How can a small protein grip a site that mixes concentrated charge with greasy patches? On nucleoside diphosphate kinase, the target here, a pocket lined with lysine, arginine and histidine lies beside exposed hydrophobic side chains and scattered acidic ones. A binder that strips water from these polar groups has to offer them new partners.

Target sequence: MERTFIMVKPDGVERRLVGEIVRRFEQKGLRLVGMKLLWPDRELAENHYAVHRERPFFQDLVNFITGGPVVAMVWEGPNAVRLTRALIGATNPLDAAPGTIRGDFATEITTNLVHGSDSVETAEKEIALWFRPEELLR

The starting design, an 82-residue minibinder: QPPKIVYVYAYPEQKELGKKLKKLAKKELSKLKDNYEVELVTGGDDAKYPGLVIAGKEVANFKGMNKKEMIERLKEAIKELQ

Folding the sequences together gives this model.
């Protein structure tokens, strides 16, 4: 069954949106198979954003997610990657439709609340990075 | 000689545009002497803007650009490598 990685970023946690984000994914019919609240260390953050290592804003991204606690999650269901991205909305909240998480709650790209894997391949890598196998349901 | 790595960055929701920019970059880079390997990167929700990186250096910033502007900027950036 397809799985995806979802993370409520420090701004989403500060805004107390964890419950609302979970609610939307459950109501869509996705299965929660892993969830933990943690404060990411720098090494984890750098590996998560490795695709952006050569970008001028790389350190800003790393500094941002290490600046507070996050909620890491794994969701399961048919088309989970595509469905969760549809529920999250566009990367820039100004382009995110009403009814999506970012369209309803975010105003700026730098505080866009939540991360979702953008492909099955990315999801596999992110799940393995953030979770040990015993932290996930079968 | 190993190829120089080129990254075309696009937002995940603009994946089709990203594929077009990747194809265009391959075409324009094929006109140059060096060997290039072009990859499309849509990873991470958290990219602040789309762009073009060649051999570890950001050569184009696509922030706020429409499709036509990105295409023109990409061609210009690659031409500047000559």
């Amino acid at each position: 069954m397809e799985r995806t990685f979802i993370m409520v970023k420090p701004d989403g946690v500060e805004r107390r949106l964890v419950g609302e984000i979970v609610r939307r994914f459950e109501q869509k019919g996705l299965r929660l198979v892993g969830m933990k609240l943690l404060w990411p260390d720098r090494e984890l953050a750098e590996n998560h954003y490795a695709v952006h290592r050569e970008r001028p804003f790389f350190q800003d991204l790393v500094n941002f997610i290490t600046g507070g606690p996050v909620v890491a999650m794994v969701w399961e269901g048919p088309n989970a990657v595509r469905l969760t991205r549809a529920l999250i909305g566009a990367t820039n909240p100004l382009d995110a439709a009403p009814g999506t998480i970012r369209g309803d709650f975010a105003t700026e790209i730098t505080t866009n609340l939540v991360h979702g894997s953008d492909s099955v391949e990315t999801a596999e890598k992110e799940i393995a990075l953030w979770f040990r196998p015993e932290e996930l349901l079968r | 000689q190993p190829p120089k790595i080129v990254y075309v960055y696009a937002y995940p929701e603009q994946k089709e545009l990203g594929k077009k920019l990747k194809k265009l970059a391959k075409k324009e880079l094929s006109k140059l002497k060096d060997n290039y390997e072009v990859e499309l990167v849509t990873g991470g929700d958290d990219a602040k803007y789309p762009g073009l990186v060649i051999a570890g250096k950001e050569v184009a910033n696509f922030k706020g650009m429409n499709k036509k502007e990105m295409i023109e900027r990409l061609k210009e950036a690659i031409k500047e490598l000559q």

All structures and binding outcomes here are computed predictions, with no measurements behind them.

Trial 1 changes binder Gly43 to Glu, in a loop where the glycine backbone hydrogen bonds to target His52 and Asp118. Is this an upgrade over the starting design?

Result: No, it is predicted to be a sideways move. Glu43 keeps both backbone bonds and rests against target Val51 and Thr122, while nearby contacts come and go. The starting design remains the running best.

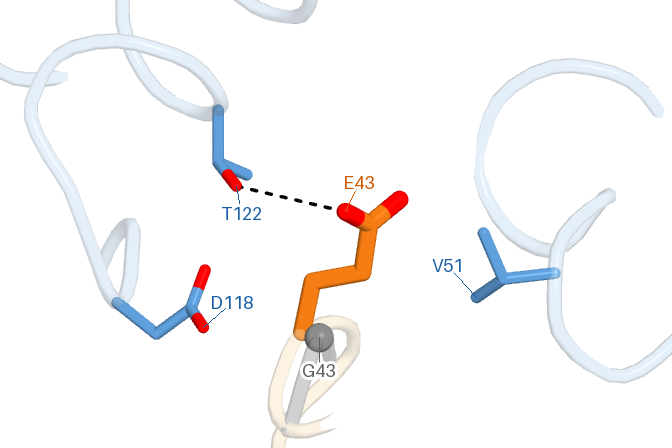
Gly43 to Glu, with the old residue in gray, the new in orange, and target Val51, Asp118 and Thr122 in blue. Only one of the repeated predictions is pictured each time, with dashes for its possible hydrogen bonds; a bond that most other predictions lack is treated as absent in the text.

Trial 2 pairs two binder loop mutations, Glu13 to Thr and Tyr49 to Ile. Glu13 touches target Ala90 and hydrogen bonds to Thr91, while binder Tyr49 lies against target Phe57 and makes a backbone bond to Arg55. Does this variant bind more tightly than the running best?

Result: No; predicted binding is far weaker. No reliable bound structure emerges, and the two mutations' effects cannot be separated.

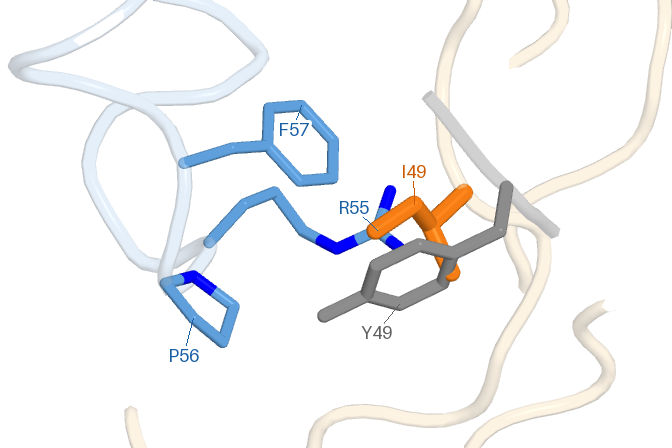
Binder Tyr49 to Ile, overlaid on the earlier pose, near target Arg55, Pro56 and Phe57.

Trial 3 changes binder Glu13 to Ala and Ala47 to Val. Glu13 bonds to target Thr91, and loop residue Ala47 only grazes target His52, Phe57, Thr91 and Ile109. Would the pair be worth keeping?

Result: No, predicted binding declines sharply, and the binder cannot be placed with confidence. Lost hydrogen bonds or crowding by valine could each contribute.

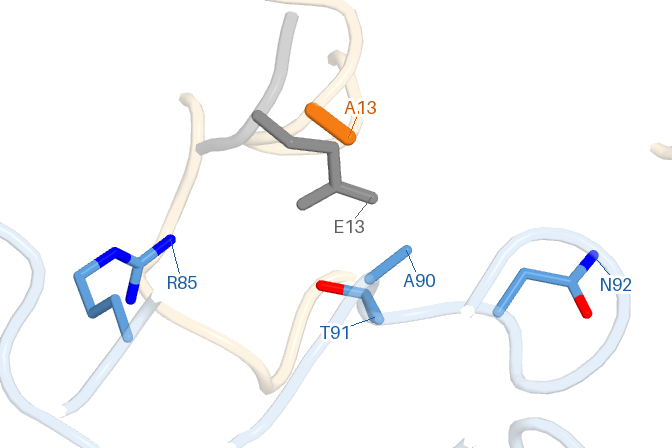
Glu13 to Ala beside target Arg85, Ala90, Thr91 and Asn92.

Trial 4 changes binder Gly56 to Tyr, at a loop position that just brushes target Glu54. How would this change engagement with the target?

Result: It weakens modelled engagement. Tyr56 leans on target Glu54, but binder Val53 loses that contact. The loop may need glycine's backbone freedom.

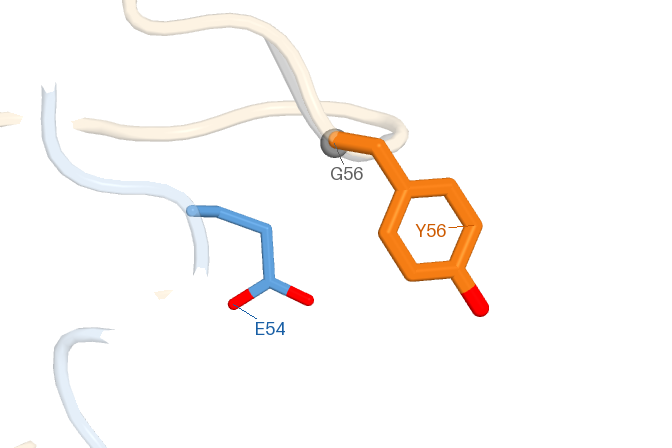
Gly56 to Tyr beside target Glu54.

Trial 5 changes binder Val53 to Lys, on the third strand, where valine sits against target Glu54. Is this an upgrade?

Result: No, it is a large predicted downgrade, with no dependable pose. Despite the nearby opposite charge, lysine may be a poor substitute for valine's compact, strand-favoring shape.

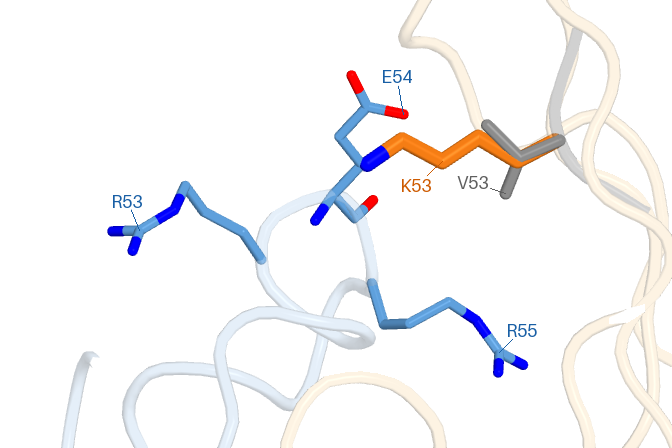
Val53 to Lys, overlaid on the earlier pose, near target Arg53, Glu54 and Arg55.

Trial 6 changes binder Glu58 to Met. This fourth-strand glutamate forms a salt bridge with target Arg55 and touches Pro56. Does the variant bind more tightly?

Result: No; computed binding is far weaker, and the bound arrangement is uncertain. Methionine has similar reach but no charge, which suggests that the salt bridge matters.

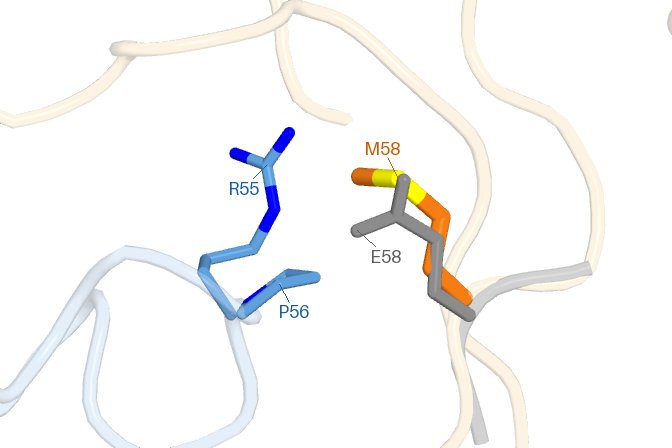
Glu58 to Met, overlaid on the earlier pose, near target Arg55 and Pro56.

Trial 7 changes binder Tyr9 to Trp and Asp45 to Tyr. First-strand Tyr9 touches target His52 and Arg55 and bonds to the Val51 backbone. Loop residue Asp45 pairs with target Arg85 and Arg102, touches His115 and bonds to the Gly116 backbone. Would these be worth keeping?

Result: No, predicted binding falls steeply, leaving no trustworthy pose. Lost charge pairing is a plausible cause, as is added bulk at either position.

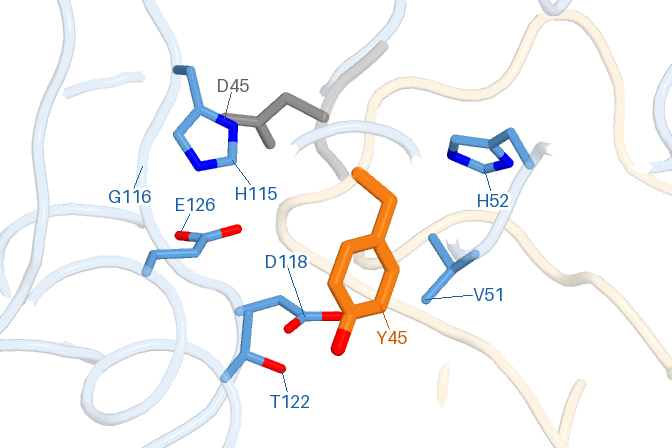
Asp45 to Tyr, overlaid on the earlier pose, near target His52, His115, Gly116 and Asp118.

Trial 8 changes binder Tyr7 to His and Asp45 to His. First-strand Tyr7 hardly reaches target Glu54, whereas Asp45 bridges the two target arginines. How would engagement change?

Result: It is predicted to weaken greatly, with no convincing placement. Both variants that replace Asp45 fare badly, hinting that its carboxylate matters, though neither isolates it.

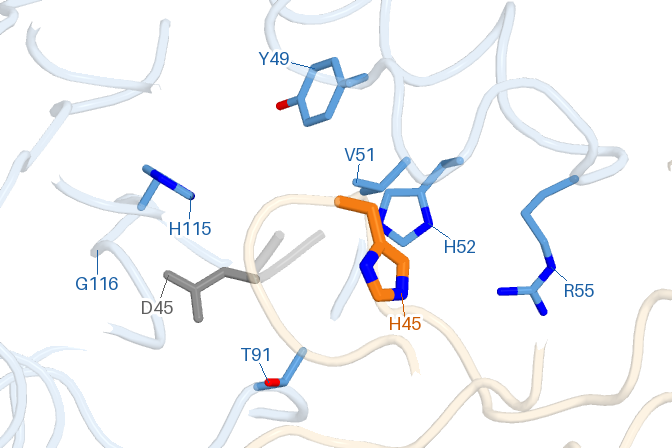
Asp45 to His, overlaid on the earlier pose, near target His52, Thr91, His115 and Gly116.

Trial 9 changes binder Tyr11 to Ser, in a loop where the ring covers target Thr91 and Ile109. Is this an upgrade?

Result: No, it is a predicted downgrade. Ser11 makes no lasting contact, probably because it is too short, and binder Tyr9, Gly43 and Asp46 also lose interactions.

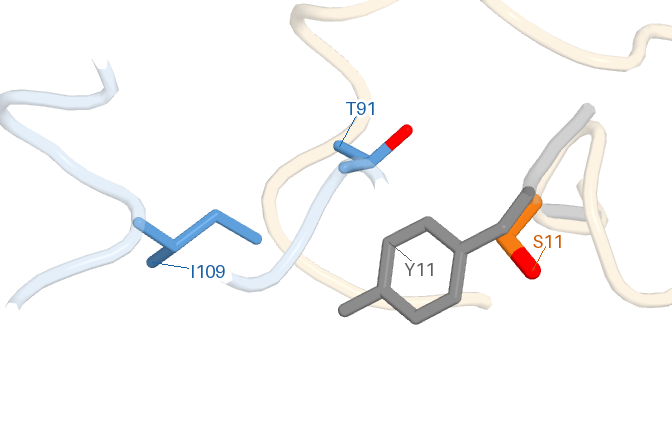
Tyr11 to Ser beside target Thr91 and Ile109.

Trial 10 changes binder Lys48 to Tyr. This loop lysine lies along target Phe57 and Thr110 and forms a salt bridge with Asp60. Does the variant bind more tightly?

Result: Yes, it is predicted to bind more tightly, and it becomes the running best. Tyr48 gives up the salt bridge, keeps the packing and reaches target Leu61. Binder Asp46 also gains a salt bridge to target Arg102 and a hydrogen bond to His115. The ring probably suits this hydrophobic patch and may help seat the loop.

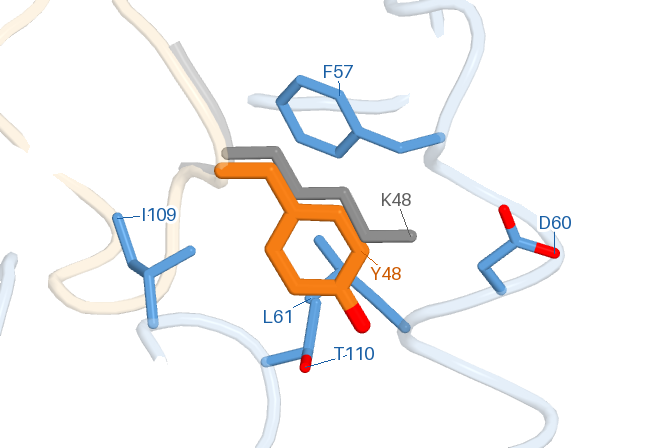
Lys48 to Tyr among target Phe57, Asp60, Leu61, Ile109 and Thr110.

Trial 11 changes binder Tyr49 to Ile alone, with Tyr48 in place. The old residue touches target Phe57 and makes a backbone bond to Arg55. Would this be worth keeping?

Result: No, predicted binding declines sharply. Ile49 retains both contacts, so they do not explain the drop. The effect may be indirect, since salt bridges from binder Glu13 to target Arg85 and binder Asp46 to target Arg102 disappear.

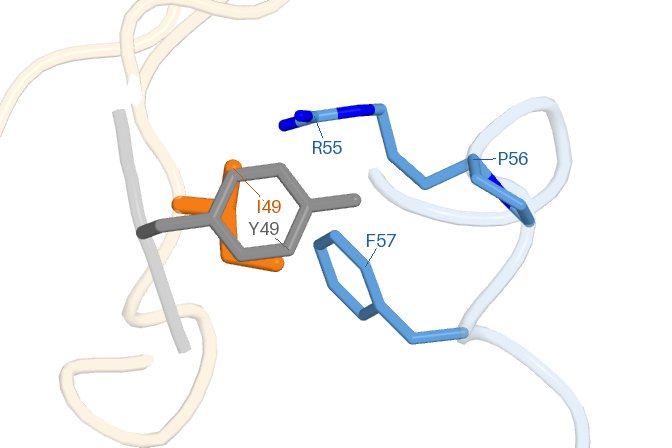
Binder Tyr49 to Ile beside target Arg55, Pro56 and Phe57.

Trial 12 changes binder Tyr9 to Lys and Glu13 to Tyr. Tyr9 contacts target Val51, His52 and Arg55, while Glu13 engages target Arg85, Ala90 and Thr91. How would engagement change?

Result: Modelled engagement weakens greatly, and no clear pose is found. Lysine near target Arg55 may be repelled, and tyrosine cannot form glutamate's salt bridge; either could be responsible.

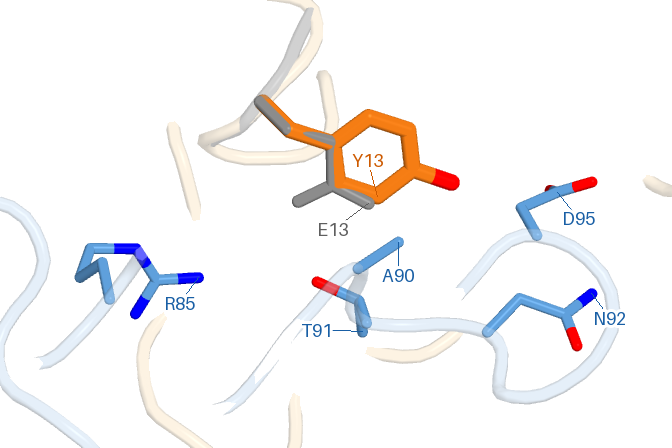
Glu13 to Tyr, overlaid on the earlier pose, near target Arg85, Ala90, Thr91 and Asn92.

Trial 13 changes binder Tyr7 to Lys and Gly64 to Asn. Tyr7 only skims target Glu54, and loop residue Gly64 has no consistent target partner. Is the pair an upgrade?

Result: Yes, it is a predicted upgrade, and both mutations join the running best. Lys7 forms a salt bridge with target Glu54, Asn64 grazes target Asn92, and binder Tyr9 loses its hydrogen bond to target Val51. The new charge pair is a plausible explanation, but neither mutation is tested alone.

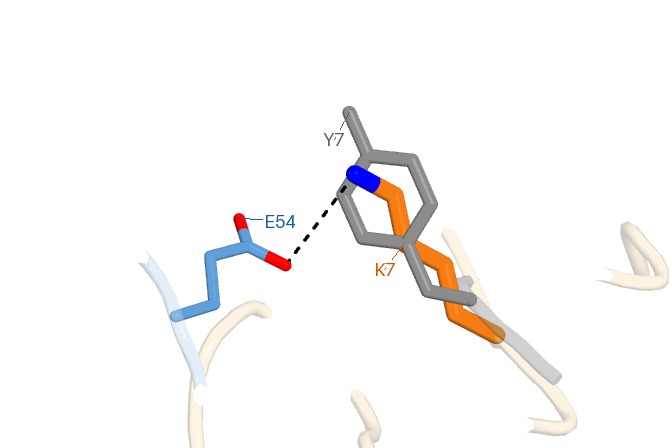
Tyr7 to Lys beside target Glu54.

Trial 14 changes binder Gly43 to Phe. The glycine now makes only glancing contact with target Val51, His52 and Asp118. Does the variant bind more tightly?

Result: No; predicted binding is weaker. Phe43 presses on target His52, but binder Asp46 loses its bonds to target Arg102 and Asn112. Since glutamate is tolerated here in the starting design, the trouble may be the bulky ring shifting the loop.

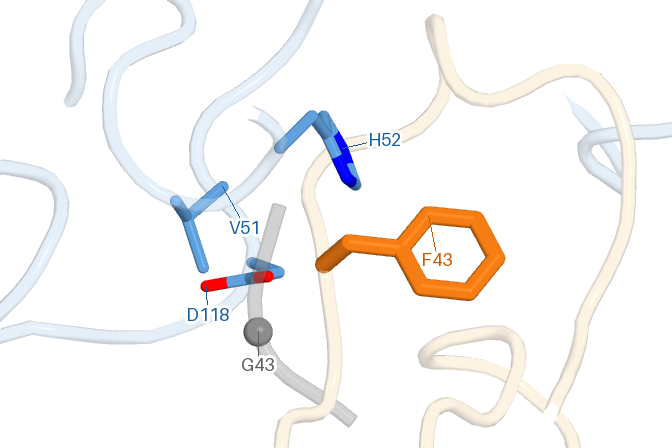
Gly43 to Phe beside target Val51, His52 and Asp118.

Trial 15 changes binder Pro12 to Glu and Tyr48 to Leu. The loop proline rests on target Arg85 and Asp118, and Tyr48 on target Phe57, Leu61 and Thr110. Would these be worth keeping?

Result: No, predicted binding declines. Leu48 keeps the same partners, Glu12 touches only target Asp118, and binder Tyr11 slips off target Ile109. Lost proline rigidity, neighboring negative charges or leucine's smaller surface could be at fault.

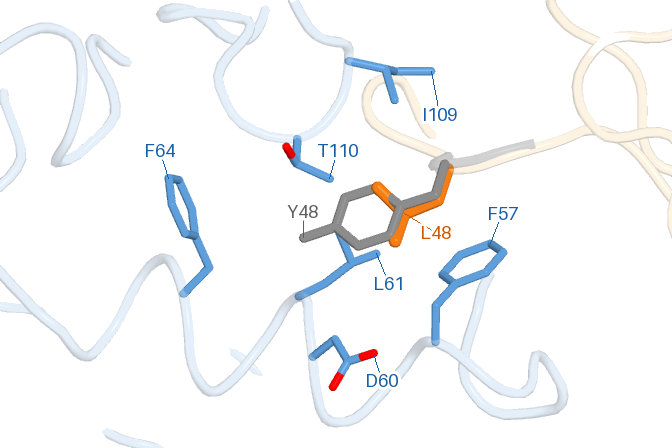
Tyr48 to Leu among target Phe57, Leu61, Phe64 and Thr110.

Trial 16 changes binder Glu13 to Arg. The glutamate pairs with target Arg85, touches Ala90 and hydrogen bonds to Thr91. How would engagement change?

Result: It is predicted to weaken. Arg13 touches target Gly89 and Ala90 and bonds to the Arg85 backbone, but it brings like charges together. Repulsion and the lost bonds to target Thr91 probably outweigh the gains.

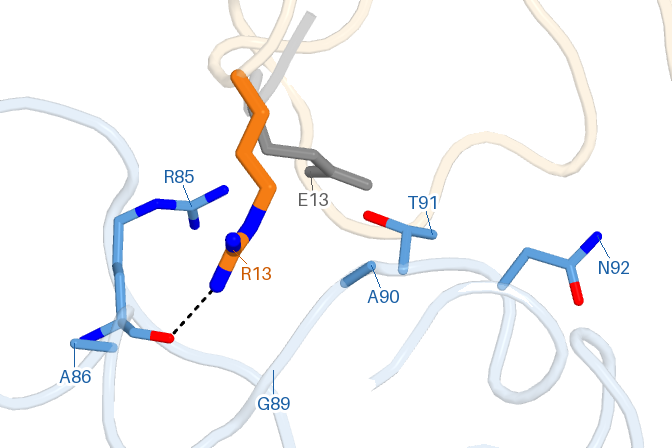
Glu13 to Arg beside target Arg85, Gly89, Ala90 and Thr91.

The best design overall comes from trial 13 and carries Tyr7 to Lys, Lys48 to Tyr and Gly64 to Asn. It is predicted to bind far better than the start, with a confidently modelled interface.

Final sequence: QPPKIVKVYAYPEQKELGKKLKKLAKKELSKLKDNYEVELVTGGDDAYYPGLVIAGKEVANFKNMNKKEMIERLKEAIKELQ

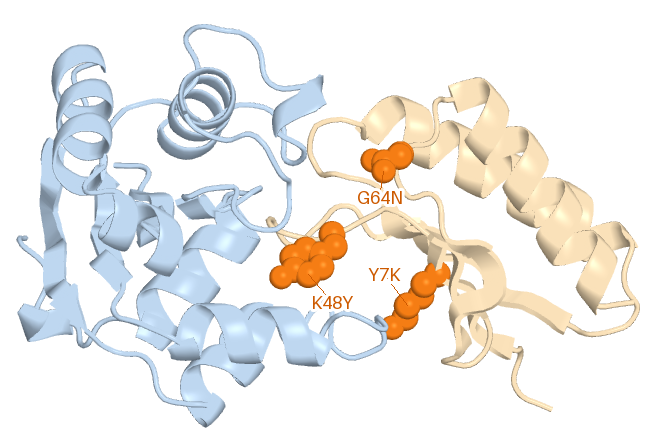
The final complex, with the target in pale blue, the binder in pale orange and the side chains that differ from the start as orange spheres.

The predictions favor a binder that feeds acidic side chains into the target's basic pocket. Binder Asp45 pairs with target Arg85 and Arg102, Asp46 with target Lys9 and Arg102, and Glu13 with target Arg85. Charge matching continues along the strands, where binder Glu58 meets target Arg55 and binder Lys7 meets target Glu54.

Around these charges, the predictions favor aromatic rings: binder Tyr48 and Tyr49 on the patch around target Phe57, and Tyr11 on target Thr91 and Ile109. Binder Tyr9 rests on target Arg55, though its contribution is never isolated. In the binder, they argue against removing or reversing the acidic charges, shrinking Tyr11 or Tyr49, placing lysine at position 53, and putting large rings in place of Gly43 or Gly56, where a new contact comes at the expense of existing ones.